Refining an antibody Fv against a PemK-like protein

The starting design was an antibody Fv modelled against a PemK-like protein from Hydrogenophilia, with its heavy-chain loops lying across the target's strands and helices and its light chain alongside the helices. All structures and binding outcomes here were computed predictions, and none was measured. Residues are numbered sequentially along each chain.

Target sequence: MKEGDVVLAPFRFMDRVEKKLRPCIVIEADAVSVKVVFITSRKVDRAFETEVVLSDAEARLIGLDRASRVDFAKRDRIPRCEVKKVIGNISALPKSRLAGMFRAAKAAGLYDD

Starting design: VH: EVQLVESGGGLIQPGGSLRLSCAASGLSISNRYMSWVRQAPGKGLEWVSVIVLFALTAYADSVKGRFTISRDNSKNTLYLQMNSLRAEDTAVYYCARLSSSADSWGQGTLVTVSS VL: DIQMTQSPSSLSASVGDRVTITCQASQDISRELNWYQQKPGKAPKLLIYDRSNLQTGVPSRFSGSGSGTDFTFTISSLQPEDIATYYCQQTYDVPLTFGQGTRLEIK

Heavy-chain Phe54, in CDR-H2, sat among target Gly4, Ile25, Ile27, Phe72, Ile90 and Met101. Heavy-chain Tyr33, Val52, Leu53 and Leu56 extended this nonpolar contact over target Leu98, Phe102, Leu110 and Tyr111. Around it, heavy-chain Arg71 and light-chain Glu32 formed salt bridges with target Glu3 and Lys106, respectively. This served as the first working design.

For heavy-chain S30N + S99A with light-chain Y92V, the model expected binding to hold. Asn30 only brushed the target near Glu28, Ala99 lost the serine's hydrogen bond to target Asp112, and Val92 gave up the tyrosine's contacts with target Arg103. Heavy-chain Phe54 gained contact with target Glu3, so losses and gains may have offset each other. The mutant was not kept.

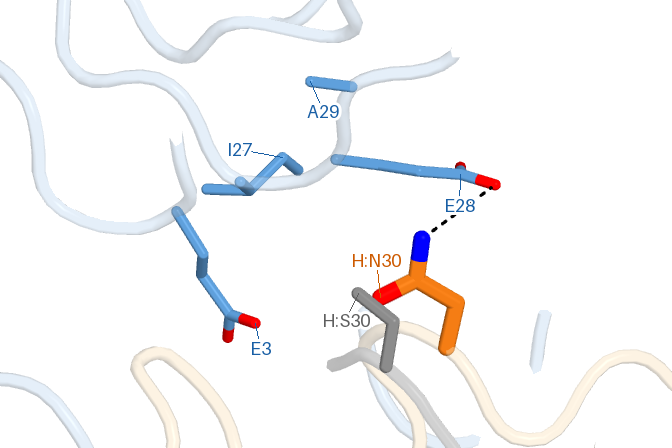
Heavy-chain S30N near target Glu3, Ile27, Glu28 and Ala29, with the old side chain gray, the new one orange and target residues blue. In every panel, a dashed line is a polar contact in that particular model; the text follows the consensus of the predictions, so the two can differ.

The predicted binding outlook for heavy-chain L53W was strongly negative. Leu53 had fitted between target Ile27, Phe72, Leu110 and Tyr111. The mutant could not be placed reliably, suggesting that an indole ring was too large for that space.

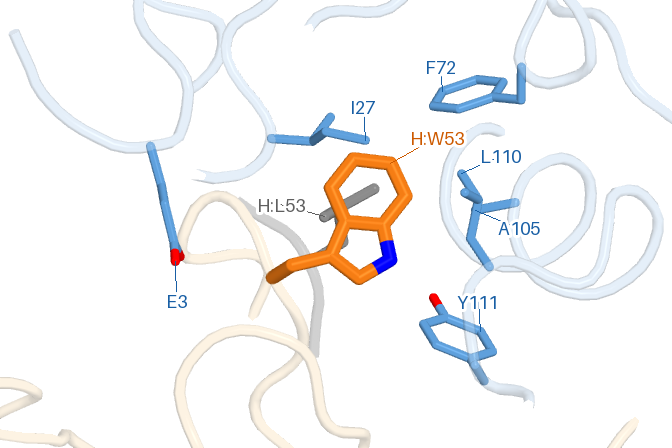
Heavy-chain L53W with target Glu3, Ile27, Phe72, Ala105, Leu110 and Tyr111.

With light-chain D93Q, binding was expected to stay level with the working design. Asp93, in CDR-L3, had only grazed target Arg103, and glutamine made similarly faint contact with Arg103 and Phe102. Heavy-chain Ser30 gained a hydrogen bond to target Glu28, but the replacement was not adopted.

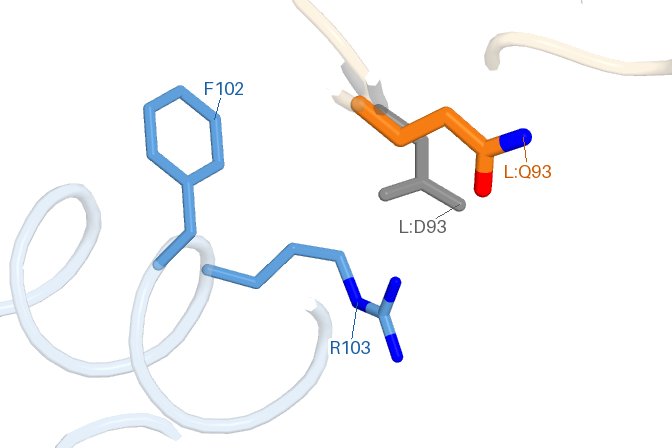
Light-chain D93Q beside target Phe102 and Arg103.

The prediction for heavy-chain A55N + T57Q + S100Y was that binding went down. Ala55 and Thr57 had been marginal contacts, whereas Ser100 had hydrogen-bonded to target Asp112. Crowding out that bond was a possible cause, but with no dependable model of the complex, no single replacement could be blamed.

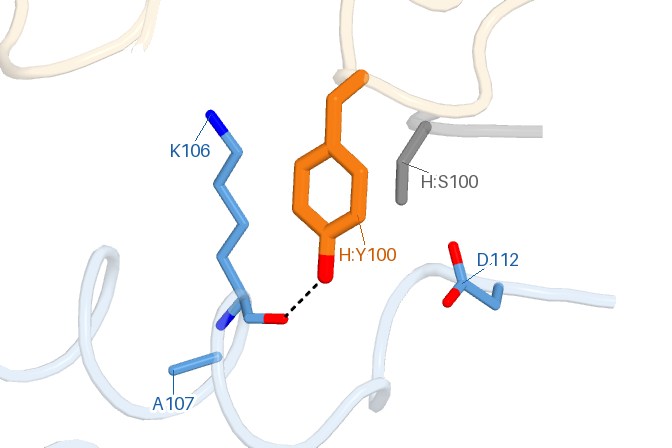
Heavy-chain S100Y near target Lys106, Ala107 and Asp112.

Introduced together, heavy-chain Y33W and light-chain T91D + D93N improved the predicted affinity. Trp33 kept the tyrosine's contact with target Phe102 but not with Tyr111. Asn93 settled against target Ala99, while Asp91, whose predecessor had skimmed target Lys106, made no lasting contact. Heavy-chain Asn73 gained a hydrogen bond to target Glu3 as Phe54 lost its own. The benefit could not be assigned to one replacement, and all three entered the working design.

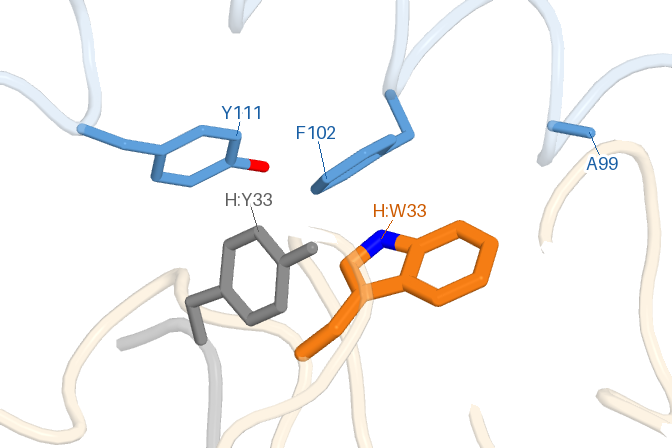
Heavy-chain Y33W with target Ala99, Phe102 and Tyr111.

Once heavy-chain N31S + W33F + L53P was made, the Fv was predicted to grip more loosely than the working design. Ser31 traded target Ile27 for Glu28, and Phe33 reached both Phe102 and Tyr111. Leu53 had by now been resting against target Phe72, Ala105 and Leu110, and proline lost that packing. Its rigid ring may also have strained CDR-H2, although its effect was not isolated.

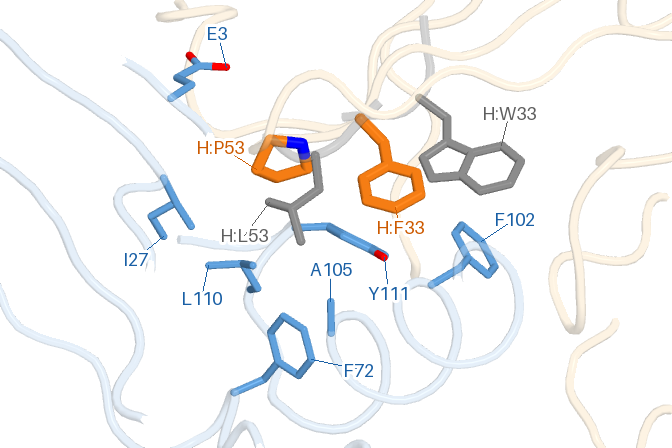
Heavy-chain W33F + L53P among target Glu3, Ile27, Phe72, Phe102, Ala105, Leu110 and Tyr111.

For heavy-chain S99Y, the model expected binding to fall. Ser99, in CDR-H3, no longer had a regular partner, whereas tyrosine lay against target Tyr111 and Asp112 and hydrogen-bonded to the Asp112 backbone. The bond from heavy-chain Asn73 to target Glu3 disappeared, so the larger ring may have won local contacts at a cost to the overall fit.

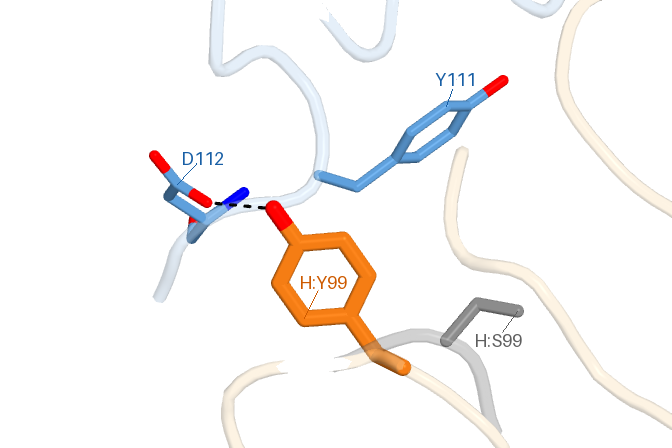
Heavy-chain S99Y beside target Tyr111 and Asp112, with the old binder laid onto the new pose.

The computed outlook for heavy-chain R32S was negative. In the working design Arg32, in CDR-H1, lay along target Tyr111 and hydrogen-bonded to its backbone. Serine made neither contact, presumably because it was too short, and the heavy-chain Asn73 bond was also lost.

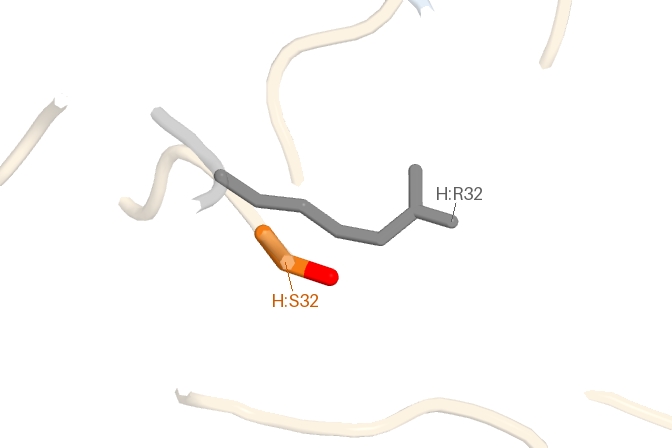
Heavy-chain R32S, with the old binder laid onto the new pose and no target residue close enough to draw.

With heavy-chain S99D and light-chain N93T + P95I, binding was expected to decrease sharply. Of the original residues, only Asn93 had a steady contact, with target Ala99. No trustworthy pose emerged. An aspartate near the target's acidic tail could have been repelled, and removing the proline could have reshaped CDR-L3, but both ideas remained conjecture.

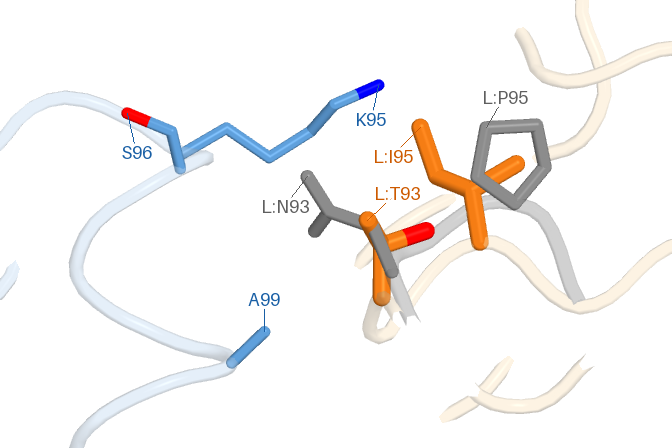
Light-chain N93T + P95I near target Lys95, Ser96 and Ala99, with the mutant laid onto the earlier design's pose.

For heavy-chain F54M + L56M with light-chain N93Y, the call was for lower predicted binding. Met54 occupied the phenylalanine's pocket but missed target Val26, Met56 kept target Ile90 and Leu98 but missed Ser91, and Tyr93 only grazed target Ala99. Flexible methionines may have filled these sites less snugly, though the tyrosine could also have contributed.

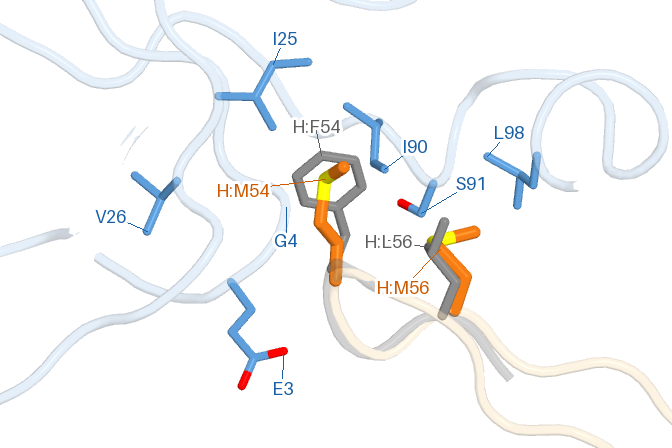
Heavy-chain F54M + L56M with target Glu3, Gly4, Ile25, Val26, Ile90, Ser91 and Leu98.

Introduced alone, heavy-chain W33E left the predicted affinity about the same. Glutamate kept the contact with target Phe102 and added Tyr111, while heavy-chain Leu53, Phe54 and Ser101 gained contacts with target Tyr111, Met101 and Asp112, respectively. An aromatic ring was apparently dispensable here, but Trp33 stayed in the working design.

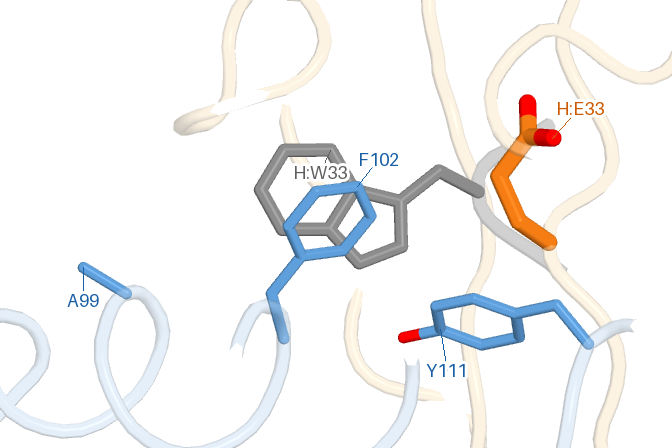
Heavy-chain W33E with target Ala99, Phe102 and Tyr111.

Once heavy-chain S99G and light-chain N93Y + P95T were made, the modelled grip loosened. Gly99 scarcely met target Lys106 and Tyr111, Tyr93 lost the asparagine's contact with target Ala99, and Thr95, like the proline, had no steady partner. Heavy-chain Phe54 and Leu56 also lost target Val26 and Ile90, respectively, hinting that more flexible loops had unsettled the wider interface.

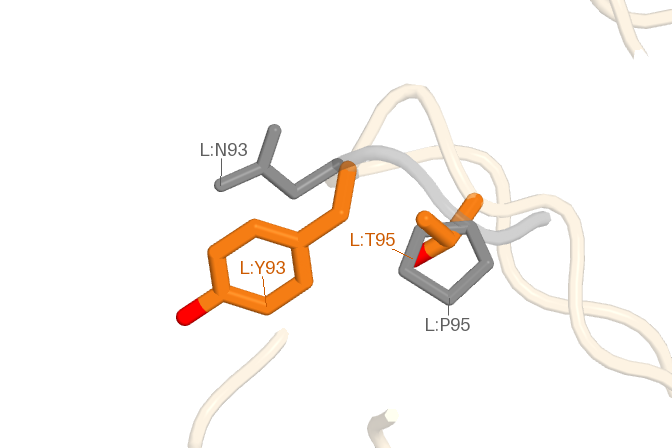
Light-chain N93Y + P95T, with the old binder laid onto the new pose and no target residue close enough to draw.

For heavy-chain A55G, the model expected binding to hold. Glycine lost the alanine's packing against target Glu3 but kept the backbone hydrogen bond, which needs no side chain. Heavy-chain Arg97 gained a bond to the backbone of target Asp113 as Asn73 lost its bond to Glu3. The working design was unchanged.

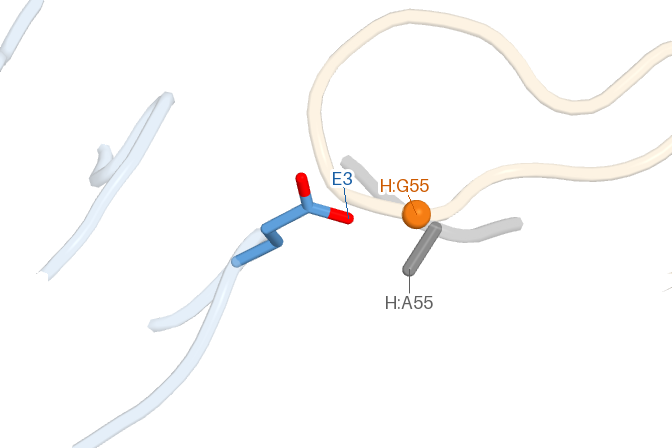
Heavy-chain A55G beside target Glu3.

The predicted outlook for heavy-chain R32W + S99N with light-chain Y92D was very poor. The mutant removed both Arg32, which had held target Tyr111, and Tyr92, which had lain against target Arg103 and bonded to it through the backbone. Disturbing both sites may have been too much, but the complex was too uncertain to show new contacts.

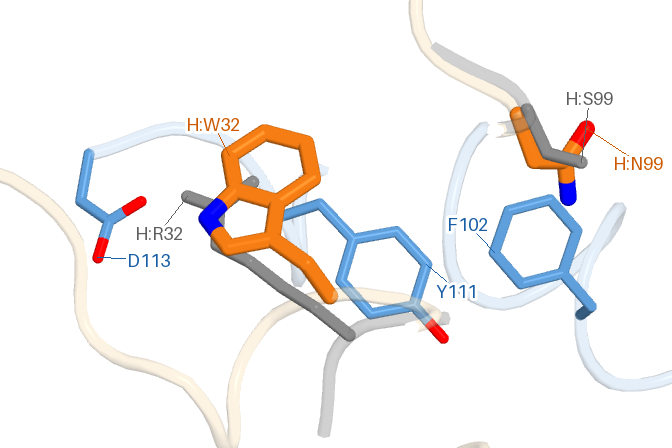
Heavy-chain R32W + S99N near target Phe102, Tyr111 and Asp113, with the mutant laid onto the earlier design's pose.

With heavy-chain R32N, binding was expected to decrease. Asparagine only brushed target Tyr111 and did not replace the arginine's hydrogen bond. Together with the serine mutant, this suggested that a short polar group could not supply arginine's reach and positive charge near the target's acidic end.

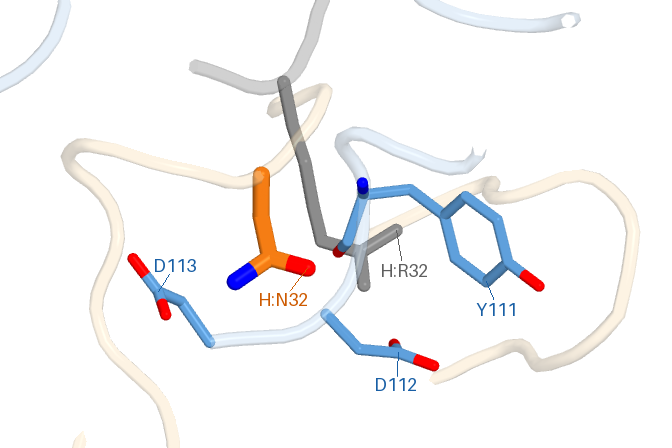
Heavy-chain R32N near target Tyr111, Asp112 and Asp113.

The prediction for heavy-chain L53V was that binding went up substantially. Valine kept target Ala105 but released Phe72 and Leu110. Elsewhere, heavy-chain Asn31 gained target Glu28, heavy-chain Leu98 met target Tyr111, and light-chain Asp91 hydrogen-bonded to that tyrosine. Although some other contacts lapsed, the smaller side chain seemed to let the Fv seat better, consistent with the result for tryptophan. This mutant became the working design.

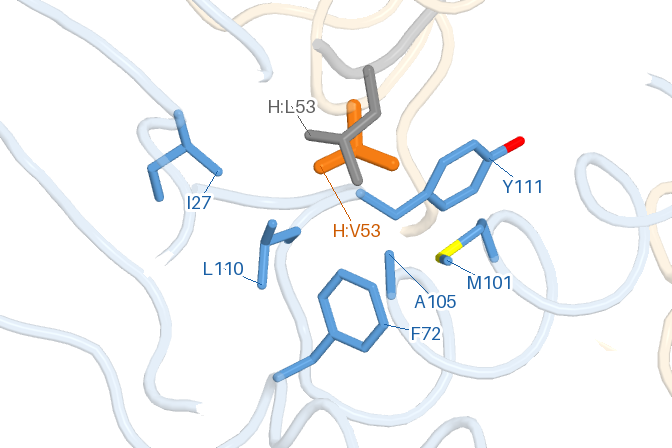
Heavy-chain L53V among target Ile27, Phe72, Met101, Ala105, Leu110 and Tyr111.

Introduced into that design, heavy-chain L56V severely compromised the predicted affinity. Leu56 had reached target Leu98 and Met101, whereas valine reached only Leu98. Neighbouring contacts shifted too, with heavy-chain Trp33 and Val53 both losing target Ala105. The same shortening favored at position 53 thus appeared to leave this site underfilled.

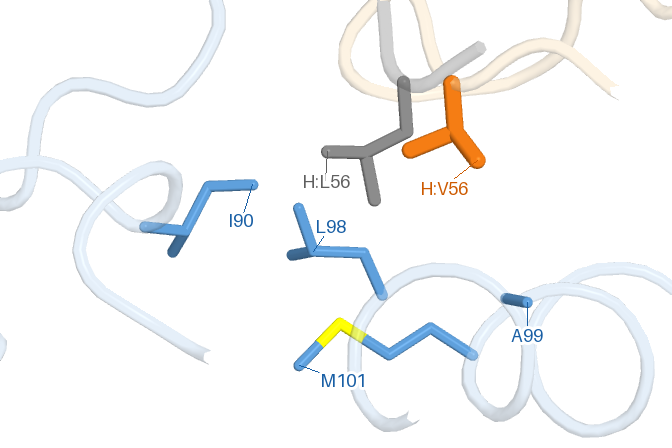
Heavy-chain L56V with target Ile90, Leu98, Ala99 and Met101.

The best design overall carried heavy-chain Y33W + L53V and light-chain T91D + D93N. It had a confidently modelled interface and was predicted to bind far better than the start.

Final design: VH: EVQLVESGGGLIQPGGSLRLSCAASGLSISNRWMSWVRQAPGKGLEWVSVIVVFALTAYADSVKGRFTISRDNSKNTLYLQMNSLRAEDTAVYYCARLSSSADSWGQGTLVTVSS VL: DIQMTQSPSSLSASVGDRVTITCQASQDISRELNWYQQKPGKAPKLLIYDRSNLQTGVPSRFSGSGSGTDFTFTISSLQPEDIATYYCQQDYNVPLTFGQGTRLEIK

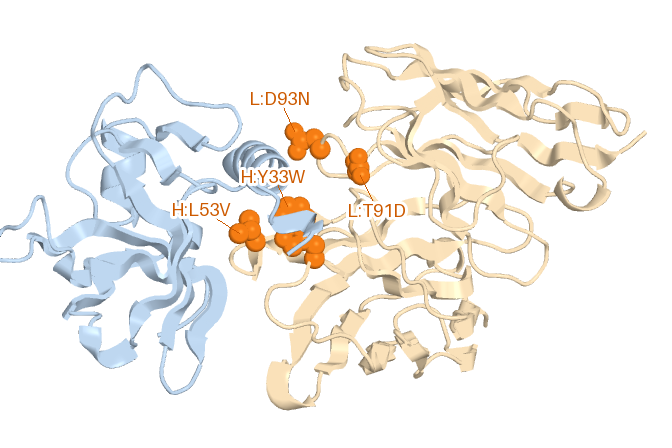
The whole final complex, with the target pale blue, the binder pale orange and side chains that differ from the start as orange spheres.

For this target, the predictions favored a nonpolar CDR-H2 with carefully matched side-chain sizes. Heavy-chain Phe54 filled the pocket lined by target Gly4, Ile25, Val26, Ile27, Val37, Phe72 and Ile90. Position 53 did best with a compact valine against target Ala105, and position 56 with a leucine long enough to reach target Leu98 and Met101. Heavy-chain Trp33 covered the helical surface around target Phe102 and Tyr111, although glutamate had been tolerated there.

Around this core, the predictions favored the long, positive heavy-chain Arg32, which finally bonded to the backbone of target Asp113, and small residues at heavy-chain 99 and 100, with Ser100 bonding to target Asp112. The final model also paired heavy-chain Arg71 with target Glu3, light-chain Glu32 and Asp91 with Lys106, and light-chain Tyr92 and Asn93 with Arg103. The predictions argued against bulk at heavy-chain 53 or 99 and against shortening heavy-chain 32 or 56. Replacing heavy-chain Phe54 or light-chain Pro95 also looked unfavorable, though these were tested only alongside other replacements.